User: The target is a Knr4/Smi1-like domain-containing protein from unclassified Devosia.

Target sequence: MVTFFDPGPELDGAGGQRLERALGHALPGDYGAFLRSHNGGRPEPCYVPIPDFPGGIVDVQVLLGWGAKPQSSDIRWALPEVRARFPDDTLLPIAWDSSGNLFVLRFDDGRATAVEYADLLARPAEFHFVALSFTAFVNSLRSVPYS

Starting minibinder: STDERIAAKGDRFFDGLRRAARENRRYARRLIRRFIRKLLSLLDVPPAPAPADPDAPGPDEENVERLRRAAGRSPVLSAVAAVVLALVAYFFRR

All structures and binding effects here are computed predictions, not experimental measurements.

What happens with lysine in place of the binder's Arg12 and methionine in place of Arg37?

Expert: This candidate is predicted to bind much more weakly, with no reliable placement on the target. Arg12, in the first helix, normally hydrogen-bonds to the target's Gln61, Ser72 and Ser73, while Arg37, in the second, only grazes target Leu121. Either change could be responsible, and the starting design remains the baseline.

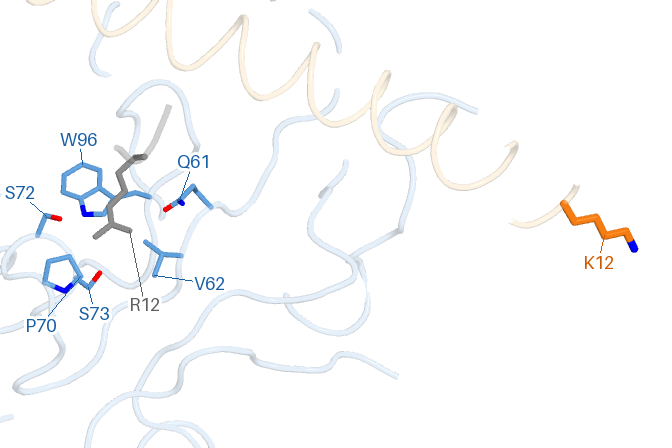
Lysine in place of Arg12, overlaid on the baseline pose near Gln61, Ser72 and Ser73, with the old side chain gray, the new one orange and target residues blue. Each close-up shows one of several predicted models, with close polar atoms joined by dashes; the description keeps to bonds found in a majority of the models.

User: What about aspartate in place of Asn24 and phenylalanine in place of Tyr27?

Expert: It is a far poorer predicted binder, and its position is uncertain. The loop residue Asn24 rests against the target's Pro145 and Tyr146. Tyr27, in the second helix, lies against Tyr47 and Val58 and hydrogen-bonds to Asp59 on the target. Losing its hydroxyl or adding a negative charge nearby might disrupt this patch.

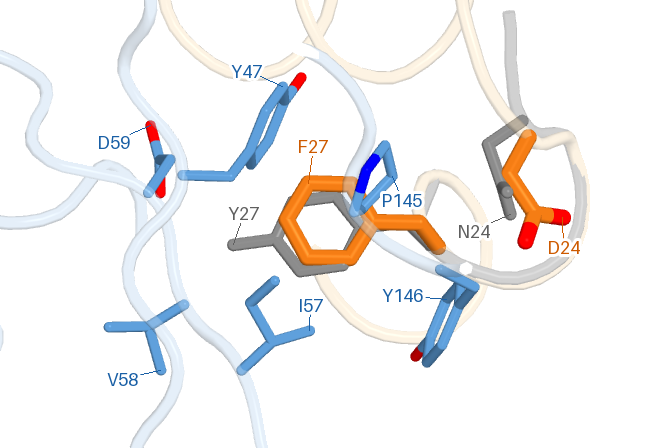
The changes at Tyr27 and Asn24, overlaid near target Tyr47, Asp59, Pro145 and Tyr146.

User: And arginine in place of both Lys9 and Lys38?

Expert: The result is expected to be a much stronger binder and becomes the baseline. In the first helix, Arg9 settles against target Trp96 and Gly100, which lysine only brushes. In the second, Arg38 keeps lysine's contact with target Leu121 and adds hydrogen bonds to Asn101 and the backbone of Ser99 and Gly100. Binder Asp15 also gains a hydrogen bond to target Gln61. Arginine's broad tip, rich in hydrogen-bond donors, plausibly suits this surface, though the credit cannot be divided between the changes.

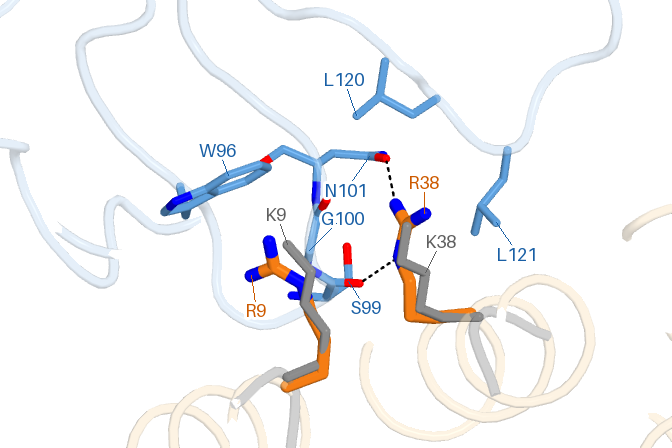
Arginine in place of Lys38 and Lys9, with target Trp96, Ser99, Gly100, Asn101 and Leu121.

User: From there, how does lysine in place of Arg12 fare with histidine in place of Glu23?

Expert: This candidate is predicted to bind more tightly, so both changes are carried forward. Lys12 loses the hydrogen bond to target Gln61 but keeps those to Ser72 and Ser73. At the end of the first helix, His23 lays its ring against target Tyr47 and Pro145, where glutamate makes little contact. That may outweigh binder Arg26 and Tyr27 losing touch with target Tyr146. Lysine at 12 is evidently tolerated in this setting.

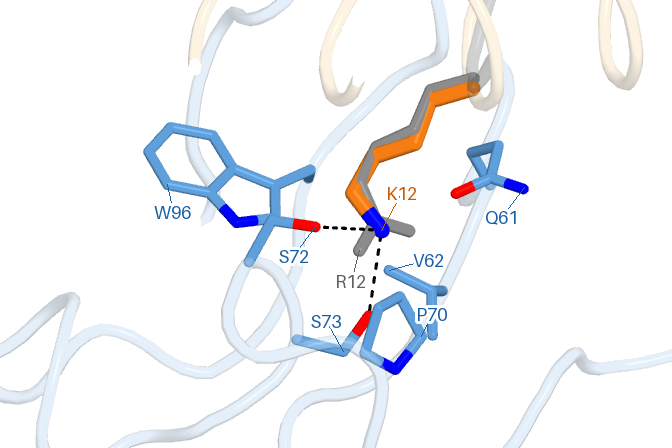
Lysine in place of Arg12, among target Gln61, Val62, Ser72, Ser73 and Trp96.

User: What about valine in place of His23 and isoleucine in place of Arg37?

Expert: Binding is predicted to be much weaker, and no dependable arrangement emerges. Valine may be too short to replace histidine's ring against target Tyr47 and Pro145. Arg37's faint contact with target Leu121 offers little explanation, though its replacement could also matter.

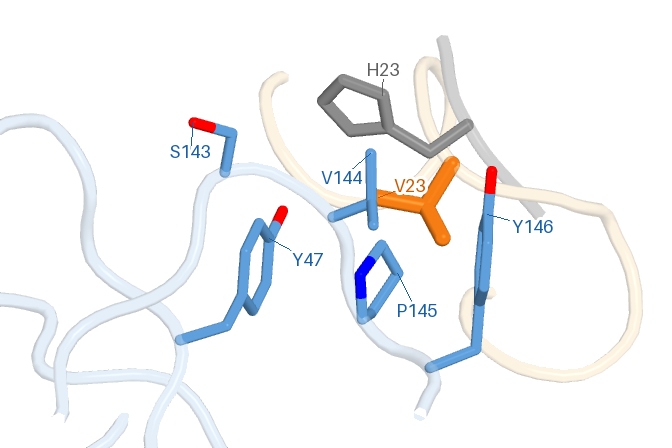
Valine in place of His23, overlaid near target Tyr47 and Pro145.

User: And histidine in place of Arg19, with aspartate in place of Ser41?

Expert: That makes a far poorer predicted binder, without a convincing fit. Arg19, in the first helix, forms salt bridges with the target's Glu44 and Asp59, which a shorter, mostly neutral histidine is unlikely to sustain. Ser41, in the second helix, hardly reaches target Leu121.

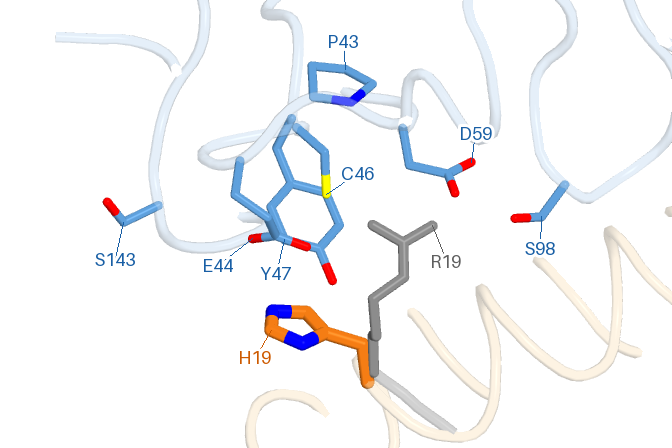
Histidine in place of Arg19, overlaid near target Glu44 and Asp59.

User: What follows from isoleucine in place of Leu31 and leucine in place of Arg34?

Expert: The candidate is expected to be a much weaker binder. In the second helix, Leu31 sits against target Ser98 and Ser99, whereas isoleucine only skims Ser98. Leu34 keeps target Ser99 but trades Phe53 for Leu121. The binder shifts, and Asp15 and His23 lose their holds on the target, suggesting that a local mismatch spreads across the interface.

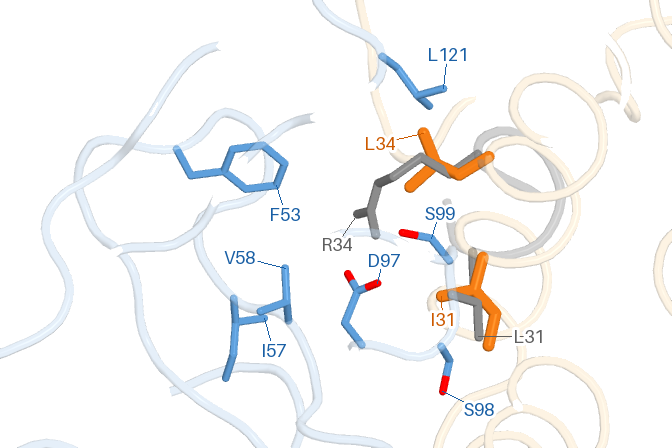
The changes at Arg34 and Leu31, with target Phe53, Ser98, Ser99 and Leu121.

User: How about lysine in place of Arg19 and phenylalanine in place of Leu31?

Expert: It is predicted to bind far more weakly, with no trustworthy pose. Lysine keeps the charge but may not span target Glu44 and Asp59 as arginine's forked tip does. Phenylalanine might also fit badly against target Ser98 and Ser99.

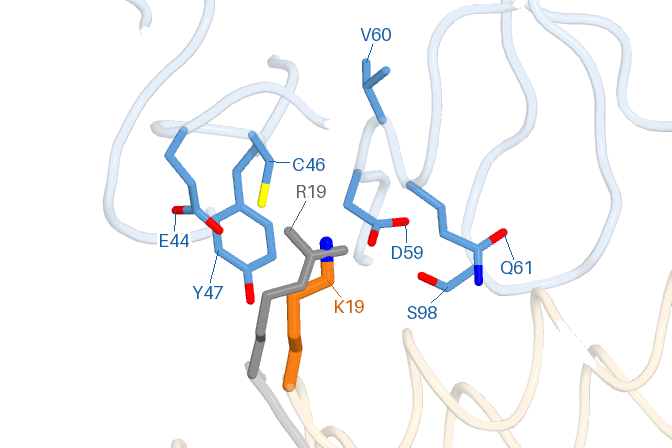
Lysine in place of Arg19, with target Glu44 and Asp59.

User: And phenylalanine in place of Arg19, with lysine in place of Arg37?

Expert: This is a much poorer predicted binder, and where it sits is unresolved. Phenylalanine cannot form salt bridges with target Glu44 and Asp59. That seems a likelier cause than the conservative change at the peripheral Arg37.

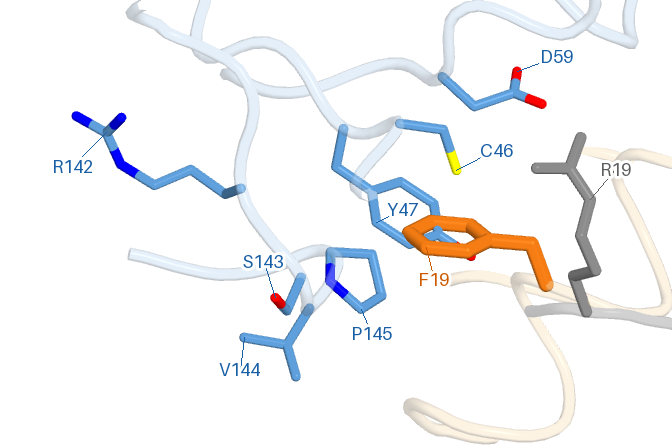
Phenylalanine in place of Arg19, overlaid near target Cys46, Tyr47 and Asp59.

User: What about arginine in place of His23 and histidine in place of Tyr27?

Expert: A much weaker binder is expected, with no clear docking position. Both original rings rest on target Tyr47 and Pro145, and Tyr27 also contacts Ile57, Val58 and the Asp59 backbone. A flexible charged chain and a smaller ring probably cover this largely hydrophobic patch less well.

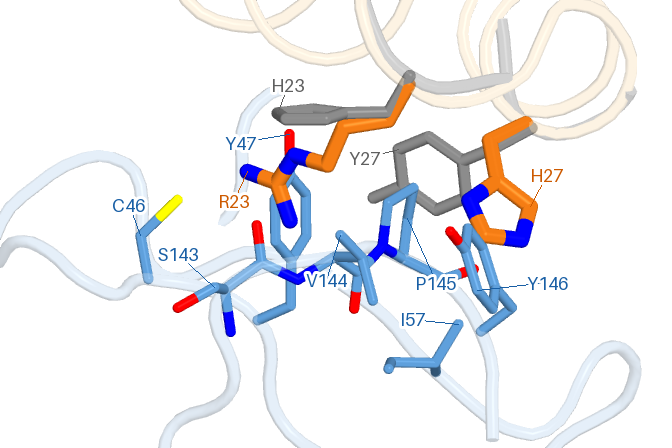
The changes at Tyr27 and His23, overlaid near target Tyr47, Ile57 and Pro145.

User: How does isoleucine in place of Arg19 do with leucine in place of Arg38?

Expert: The candidate is predicted to bind much more weakly. Ile19 gives up the salt bridges and merely brushes target Tyr47. Leu38 still meets target Leu121 but loses the hydrogen bonds to Ser99, Gly100 and Asn101. Nonpolar contact apparently cannot make up for these combined losses.

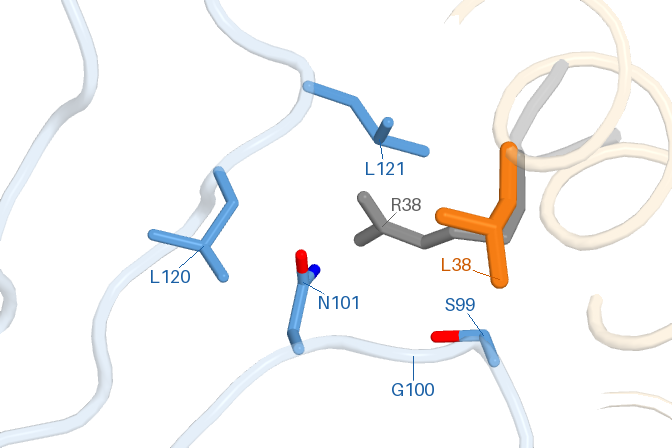
Leucine in place of Arg38, with target Ser99, Gly100, Asn101 and Leu121.

User: And alanine in place of Gly16, with tryptophan in place of Leu31?

Expert: It is a far poorer predicted binder. Ala16, in the first helix, stays at the fringe of target Asp59 and Ser98, like glycine. Trp31 keeps target Ser98 and Ser99 and adds Asp59, but binder Arg5, Arg9 and Lys12 lose contact with target Glu81, Trp96 and Val62, respectively. The added bulk may pry the first helix away.

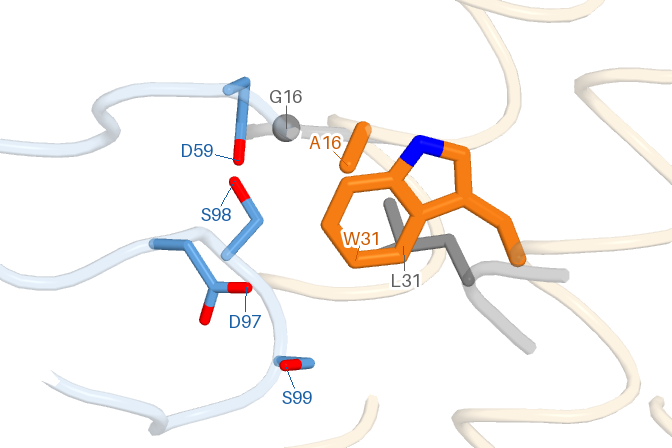
The changes at Leu31 and Gly16, with target Asp59, Ser98 and Ser99.

User: What about leucine in place of Arg19 and phenylalanine in place of Tyr27?

Expert: Predicted binding is much weaker, and the complex is ill defined. Leucine has no charge to offer target Glu44 and Asp59, and phenylalanine lacks the hydroxyl that presumably bonds to the Asp59 backbone. Either loss could suffice.

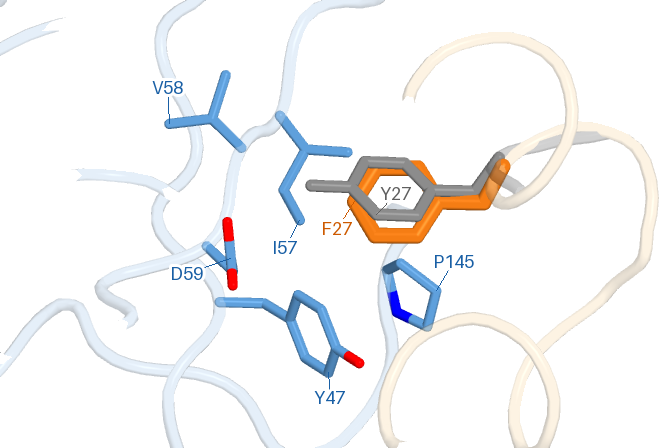
Phenylalanine in place of Tyr27, overlaid near target Tyr47, Val58 and Asp59.

User: And alanine in place of Arg5, with isoleucine in place of Ala8?

Expert: This candidate is expected to be a far weaker binder. Early in the first helix, Ile8 fits more closely against target Ser72 than alanine does, but Ala5 loses the salt bridge to Glu81. Binder Lys12 also lets go of target Val62 and its hydrogen bond to Ser73, and His23 leaves target Pro145. The new contact seems too small to compensate.

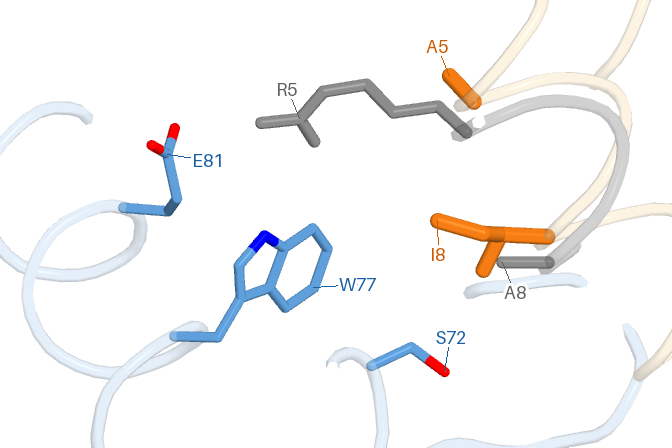
The changes at Ala8 and Arg5, with target Ser72, Trp77 and Glu81.

User: What happens with phenylalanine in place of Arg9 and glutamine in place of Arg34?

Expert: It is predicted to bind about as tightly as the baseline, which stays in place. Phe9 keeps target Trp96 and Gly100 and adds Trp77, while Gln34 only grazes Arg34's partners, Phe53 and Ser99. Binder Phe13 and Arg30 gain hydrogen bonds to the target backbone, but Lys12 loses contacts. The gains and losses may cancel.

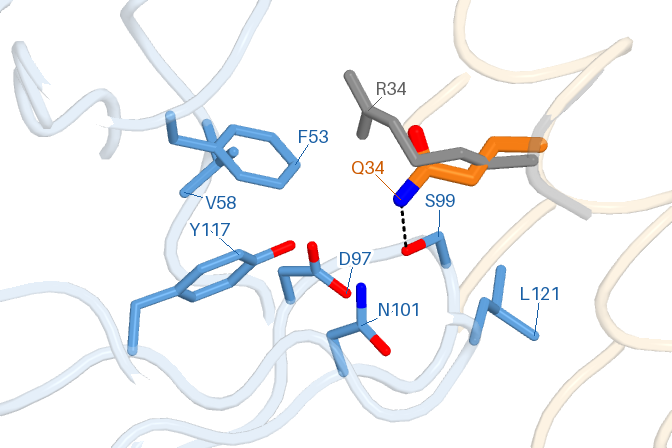
Glutamine in place of Arg34, near target Phe53, Ser99, Asn101 and Leu121.

User: Which design is best overall?

Expert: The one with Arg9, Lys12, His23 and Arg38. It has a confidently modelled interface and is predicted to bind much more tightly than the starting design.

Its sequence: STDERIAARGDKFFDGLRRAARHNRRYARRLIRRFIRRLLSLLDVPPAPAPADPDAPGPDEENVERLRRAAGRSPVLSAVAAVVLALVAYFFRR

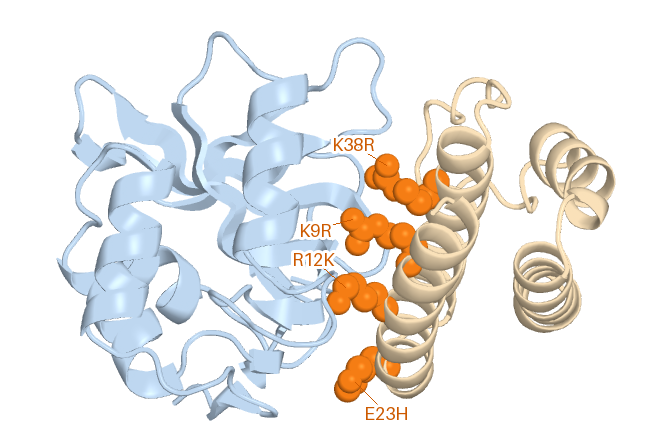
The final complex, with the target pale blue, the binder pale orange and the side chains that differ from the start as orange spheres.

User: What does this target want from a binder?

Expert: Because the changes come in pairs, each position's role is an inference. In the first helix, the predictions favor arginine at 5 and 19 for the target's acidic Glu81, Glu44 and Asp59. They also favor a broad side chain at 9, arginine or perhaps phenylalanine, against Trp96, a long hydrogen-bond donor at 12 for Ser72 and Ser73, and histidine at 23 against Tyr47 and Pro145.

In the second helix, they favor tyrosine at 27 for the target's hydrophobic patch and Asp59 backbone, leucine at 31 against Ser98 and Ser99, and arginine at 38 for Ser99, Gly100 and Asn101. Arginine at 34 meets target Phe53, though glutamine may be tolerated.

The predictions disfavor replacing the binder's Arg19, even with lysine, removing Tyr27's hydroxyl, enlarging or reshaping Leu31, and trading polar anchors for nonpolar side chains. Arg37 also deserves caution: every candidate that replaces it is a much poorer predicted binder, although its contacts do not explain why.